Variants of a minibinder against a transglutaminase-like domain-containing protein

Target, transglutaminase-like domain-containing protein: MPLDLFSKTPLPESLPEKMQITVDELKKSSGKEDCLKKVYGIMTRKYRGYRVKTYTRFFEVFKKDIGCFWGREGFLHCTNMNFVMRTLLVKSGFFSEEDLNLKWTQIWYVSPHQFLQVNVDGKWIDIDIWANTYGVGFGDHASGFKRS

Starting binder: GVTEKDLEEVLEAVMDAIIADIIQKEMEENGDEETKEEFREVYKNVHKNAAKTLKRVLKKLLNQ

The predicted pose of the binder on its target:
Amino acid sequence: MPLDLFSKTPLPESLPEKMQITVDELKKSSGKEDCLKKVYGIMTRKYRGYRVKTYTRFFEVFKKDIGCFWGREGFLHCTNMNFVMRTLLVKSGFFSEEDLNLKWTQIWYVSPHQFLQVNVDGKWIDIDIWANTYGVGFGDHASGFKRS
Amino acid sequence: GVTEKDLEEVLEAVMDAIIADIIQKEMEENGDEETKEEFREVYKNVHKNAAKTLKRVLKKLLNQ
């Protein structure tokens, strides 16, 4: 099954070594919000949402290997980014799957788009790594025909 | 008249509609019920926008 495309895909039991190193550092976070902001920083520095590559690399949305994603920088599809981010958050020990929701919407470019919502102590925070490339910040998501 | 930006918007709208068609077909077979329901609204809105975009640009092309 493609990762985070048709459902909230179960996370892998084990991680690539380089990704585990990052998770081990995240375990040292001072709390949920500290961990979330660190992961957000890691993801937005590592990955970009490119509109043209969404079309030219469309079939990468069906890739199943998290090691492939972690091993590169630059473009990933929004669903792939969300899967990587969910993995980091849960494996850090600060979040459970109940704290994480995948949400589908459209962006201004009329594209199908997925973003993540993260629960921190009862407050749901929008996380949109892909759209950060276009100026969407922490706590927001790109919107389509209707603004949220 | 019709600008390069207009043509880019048409291309993007058509490509997004094609992408939505491919995903919707697989979503109905393989998606969980919550995800399927959520994506049906996205699918409908993508196609609605594509139709609006095509109408708008066609109207500019024909209106001189």

None of these binders was made or tested; all structures and binding effects are predictions.

The first mutant is N45→L + N49→V. In silico, its affinity falls far below that of the starting binder, which serves as the reference. In the reference, these helix 2 asparagines lie against target Q106 and V110, respectively. With both made hydrophobic, no reliable binding pose emerges, and neither edit can be blamed alone.

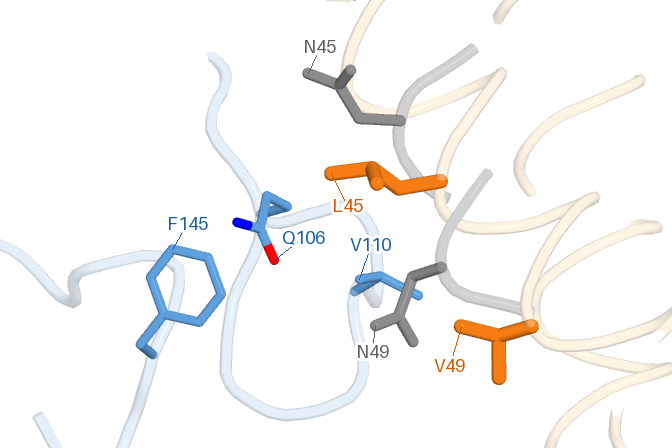
N45→L + N49→V near target Q106, V110 and F145, with old side chains gray, new ones orange and target residues blue. In every panel, a dashed line is a polar contact in that particular model; the text counts only contacts that most of the models share.

Think of V42→T as a large downgrade to predicted binding. Binder V42, in helix 2, sits against target W104, T105, Q106 and P112. The mutant cannot be placed with confidence. Threonine keeps valine's shape, so burying its hydroxyl may be the cost.

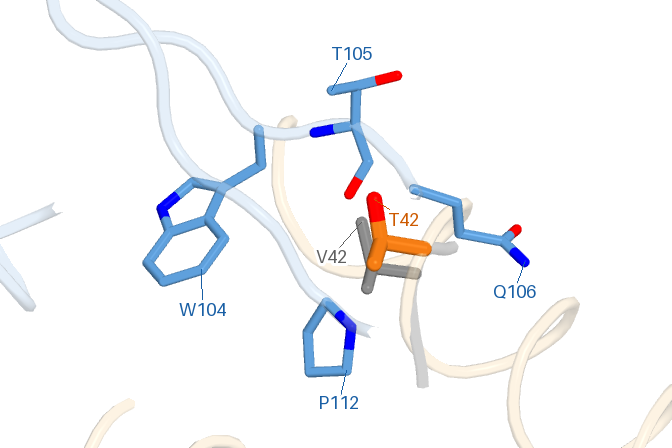
V42→T beside target W104, T105, Q106 and P112.

N30→S is likely a setback. Binder N30 meets target M1 and F6 at the end of helix 1. Serine may be too short to reach them, though the mutant's pose is uncertain.

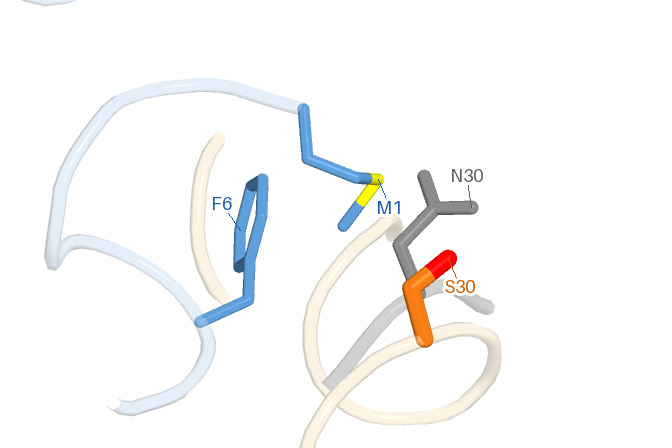
N30→S with target M1 and F6.

Within the binder, E12→F + E37→K greatly increases predicted affinity. Binder E12, in helix 1, only grazes target R51 and Y55, whereas phenylalanine settles against R51, V52 and Y55, and binder D16 gains a salt bridge to R51. Position 37 has no lasting target contact either way, which points to the ring without isolating it. This mutant becomes the reference.

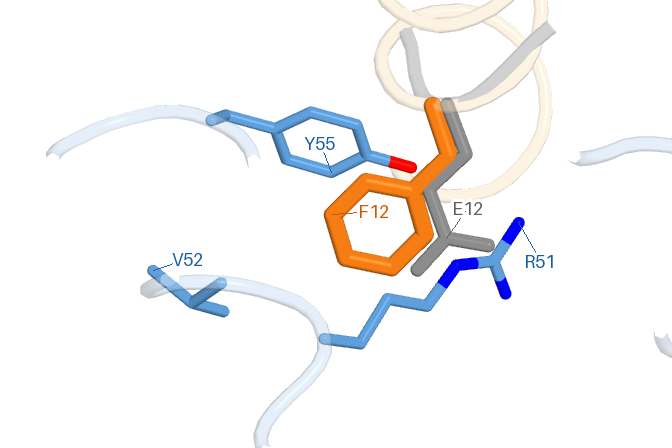
E12→F near target R51, V52 and Y55.

Comment on F39→D: seems to hurt modelled binding badly. Binder F39, in helix 2, rests on target W104 and P112, and the mutant finds no dependable pose. A small charged group is presumably a poor partner for these nonpolar rings.

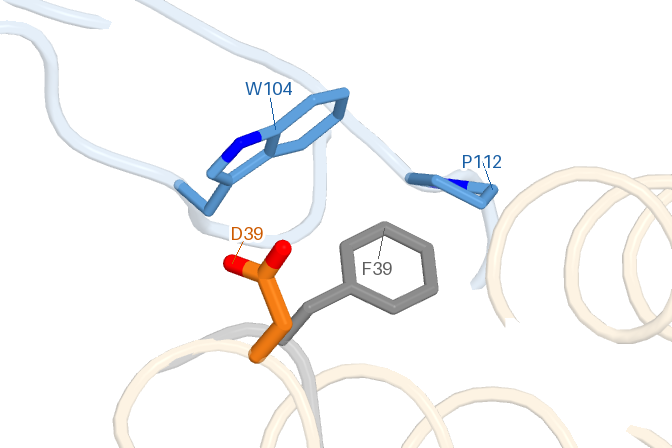
F39→D laid onto the reference pose, with target W104 and P112.

In silico, the T35→V + N45→Q mutant's affinity declines steeply. Binder T35, in helix 2, leans on target F6, while valine only skims L5, F6 and W104. Binder Q45 still reaches target Q106. Looser packing at 35 is a plausible cause, but both mutants altering N45 fare badly, so it may contribute too.

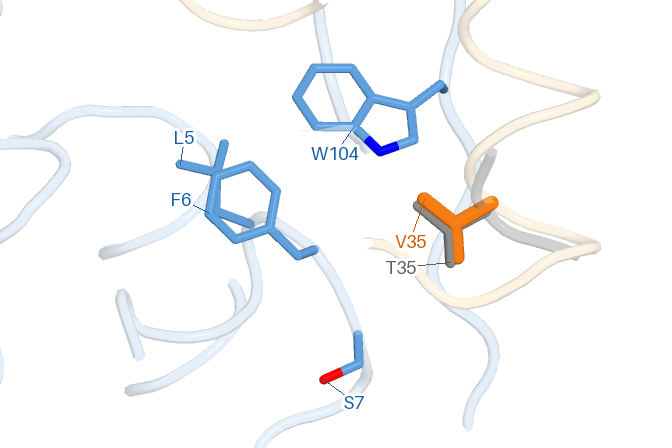
T35→V among target L5, F6, S7 and W104.

Think of G31→F as a major downgrade to computed binding. This glycine, in the loop between the binder's helices, hardly meets target F6, and the mutant has no trustworthy pose. The turn may need glycine's flexibility or lack room for a ring.

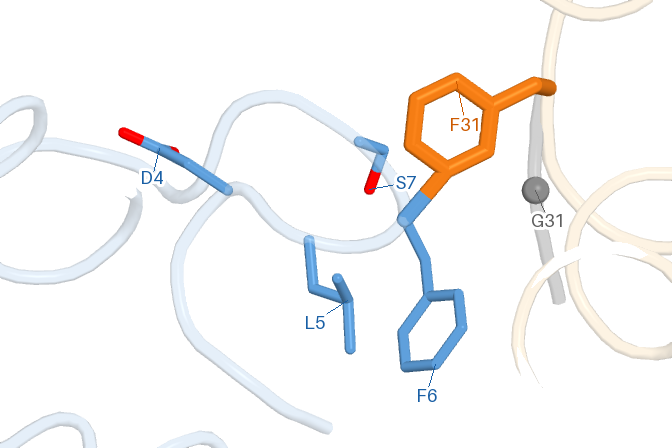
G31→F beside target D4, L5, F6 and S7.

D16→N + I22→V is likely a severe setback. In helix 1, asparagine keeps the hydrogen bonds to target Y55 and S111 but loses the salt bridge to R51, while the shorter V22 lets go of target F58. Binder F12, I23 and D32 also lose target V52, F58 and S7, respectively. Lost charge and lost packing could both matter.

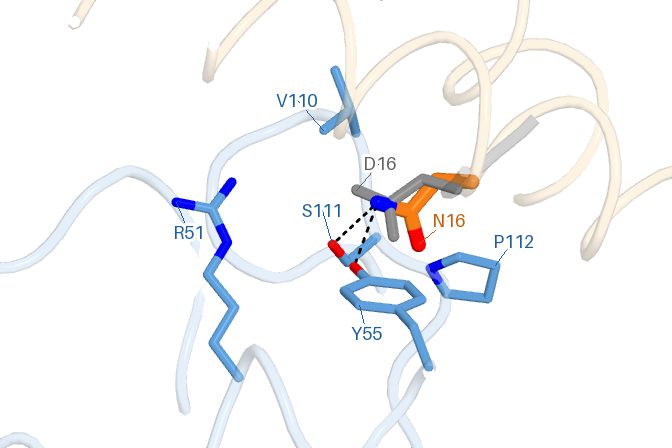
D16→N with target R51, Y55, V110, S111 and P112.

Within the binder, F12→E sharply decreases predicted affinity. Glutamate forms salt bridges with target R51 and R147 but gives up the ring's packing against R51, V52 and Y55. Since binder K37 stays, this reversal isolates the value of F12 and suggests that covering this patch matters more than pairing charges there.

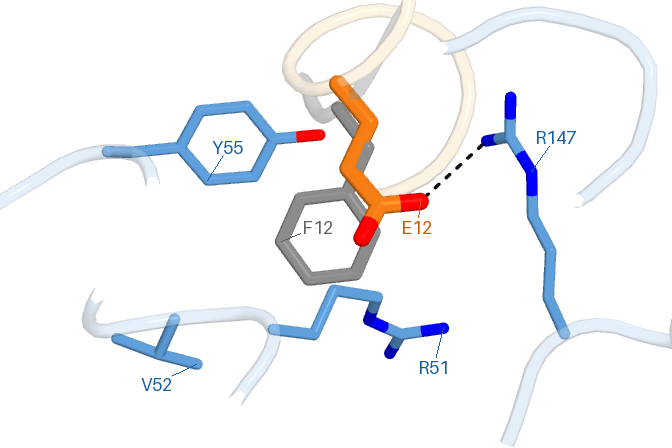
F12→E near target R51, V52, Y55 and R147.

Comment on M27→R + F39→Y: seems very harmful to modelled binding. In the reference, binder M27 touches target F6, and binder F39 touches target W104 and P112. Both edits bring polar groups to nonpolar contacts, a possible penalty, but the mutant's placement is unresolved and their effects cannot be separated.

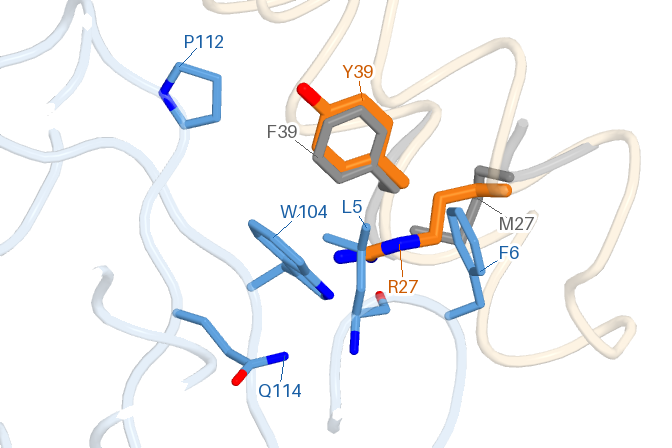
M27→R + F39→Y laid onto the reference pose, with target L5, F6, W104, P112 and Q114.

In silico, the V10→A mutant's affinity improves over the reference. Neither side chain at this helix 1 position holds a steady contact with the target, so the interface does not explain the gain. Alanine's preference for helices might help. The edit is carried forward.

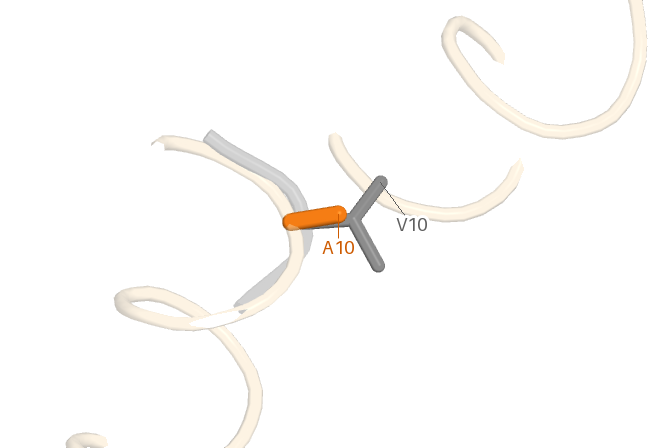
V10→A, with no target residue near enough to draw.

Think of V42→A as neutral for predicted binding. Alanine still meets target W104, T105 and P112, and makes a backbone hydrogen bond to Q106. Elsewhere, binder F12 adds a backbone hydrogen bond to target Y55, and binder A20 and I23 reach target P112 and L5, respectively. Binder D16 loses its hydrogen bond to target S111, and binder N45 leaves Q106. Set beside threonine, this suggests that position 42 tolerates shrinking better than polarity. The reference keeps valine.

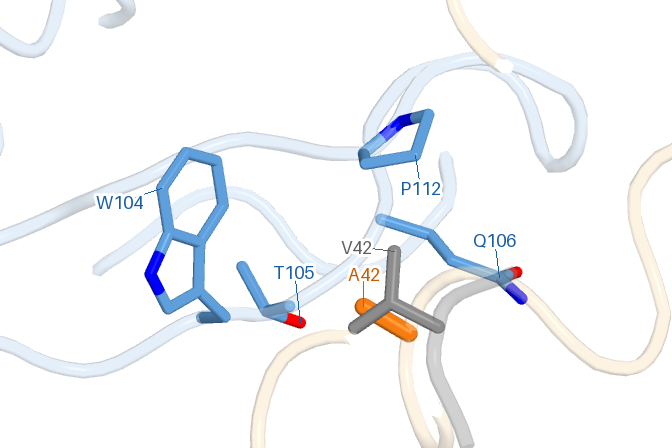
V42→A beside target W104, T105, Q106 and P112.

I19→V is likely a wash. Binder I19, in helix 1, spans target Y55 and F58, while valine reaches only F58. Other binder residues may cover Y55 well enough. Isoleucine stays.

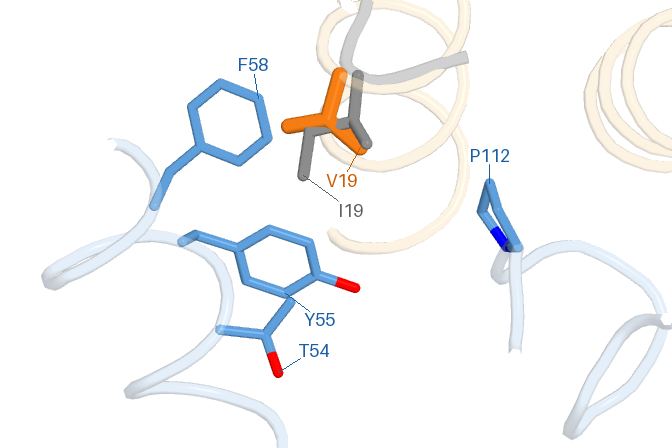
I19→V with target T54, Y55, F58 and P112.

Within the binder, T53→I increases predicted affinity. Threonine at this helix 2 position has no stable target contact, and isoleucine just brushes target V110. A hydrophobic side chain suits a valine neighbor, although so light a touch may not explain the whole gain. This mutant is the new reference.

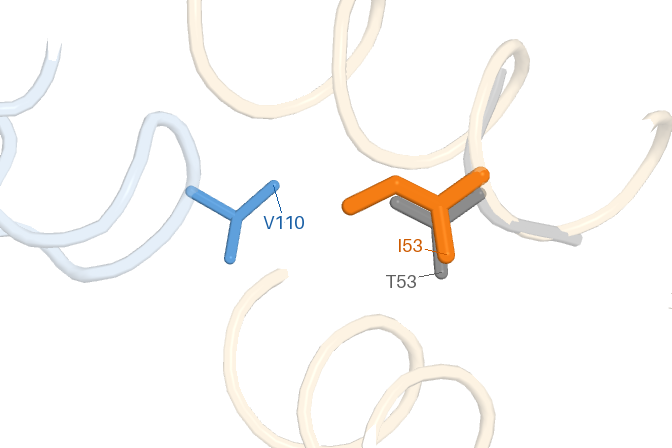
T53→I near target V110.

Comment on D32→H: seems to hurt modelled binding. In the binder's loop, D32 hydrogen-bonds backbone to backbone with target F6 and lies against S7. Histidine only grazes both, and binder I23 slips off target F58. Aspartate may help shape the loop for that backbone pairing.

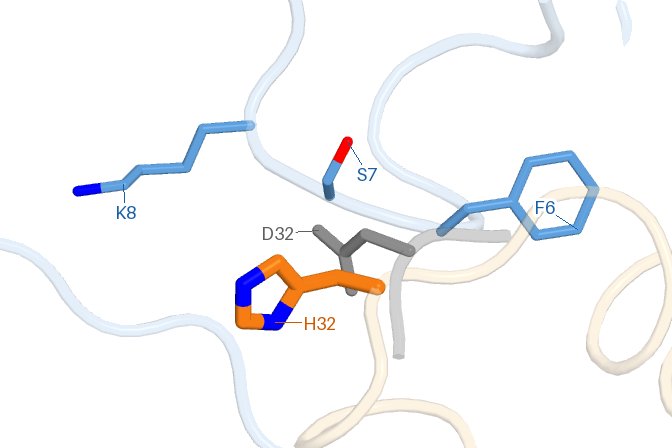
D32→H beside target F6, S7 and K8.

In silico, the D16→H mutant's affinity drops far below the reference. Histidine preserves the hydrogen bonds to target Y55 and S111 but not the salt bridge to R51, and binder F12 and I23 lose target V52 and F58. Asparagine also forfeits that bridge, so the negative charge appears to be what counts.

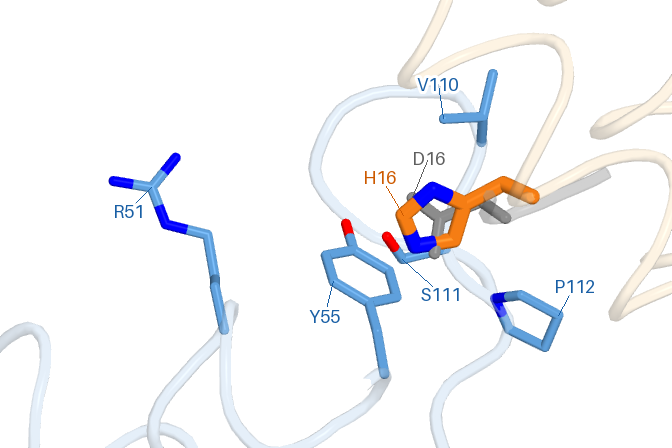
D16→H with target R51, Y55, V110, S111 and P112.

Think of E38→D as a neutral edit for computed binding. In helix 2, the shorter acid stops packing against target K103 but keeps the salt bridge to it and the hydrogen bond to the W104 backbone, which may be enough. Binder I23 again loses target F58, here without evident cost. Glutamate is retained.

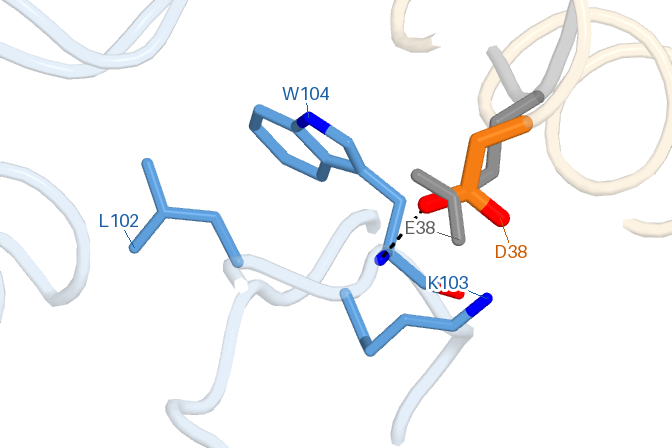
E38→D near target L102, K103 and W104.

The best design overall carries E12→F + E37→K + V10→A + T53→I and is predicted to bind far better than the start, with a confidently modelled interface.

Final binder: GVTEKDLEEALFAVMDAIIADIIQKEMEENGDEETKKEFREVYKNVHKNAAKILKRVLKKLLNQ

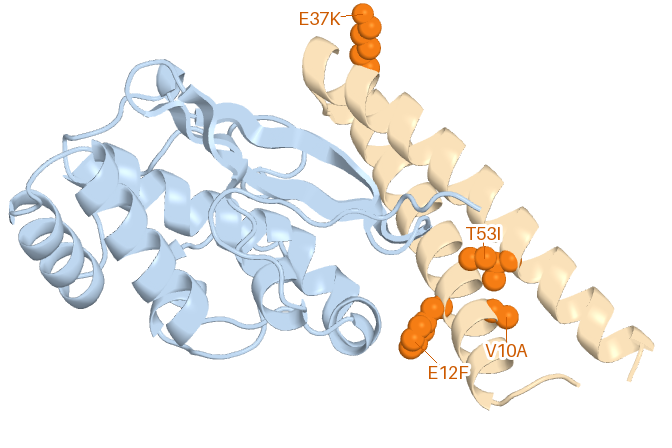
The final complex, with the target pale blue, the binder pale orange and side chains that differ from the start as orange spheres.

On binder helix 1, the predictions favor an aromatic ring at 12 against target R51, V52 and Y55, and aspartate at 16 to pair with R51. Hydrophobic residues at 15, 19, 22 and 23 cover target Y55 and F58, with valine tolerated at 19. Around target F6, they favor keeping binder N30, G31 and D32, and less certainly M27 and T35.

On helix 2, they favor either acid at 38 for target K103, phenylalanine at 39 for target W104 and P112, and a small nonpolar residue at 42. Away from the main contacts, alanine at 10 and isoleucine at 53 are expected to help. The predictions argue against removing the charge at 16, placing acids at 12 or 39, adding a hydroxyl at 42, putting bulky residues in the loop, or making 45 and 49 hydrophobic together.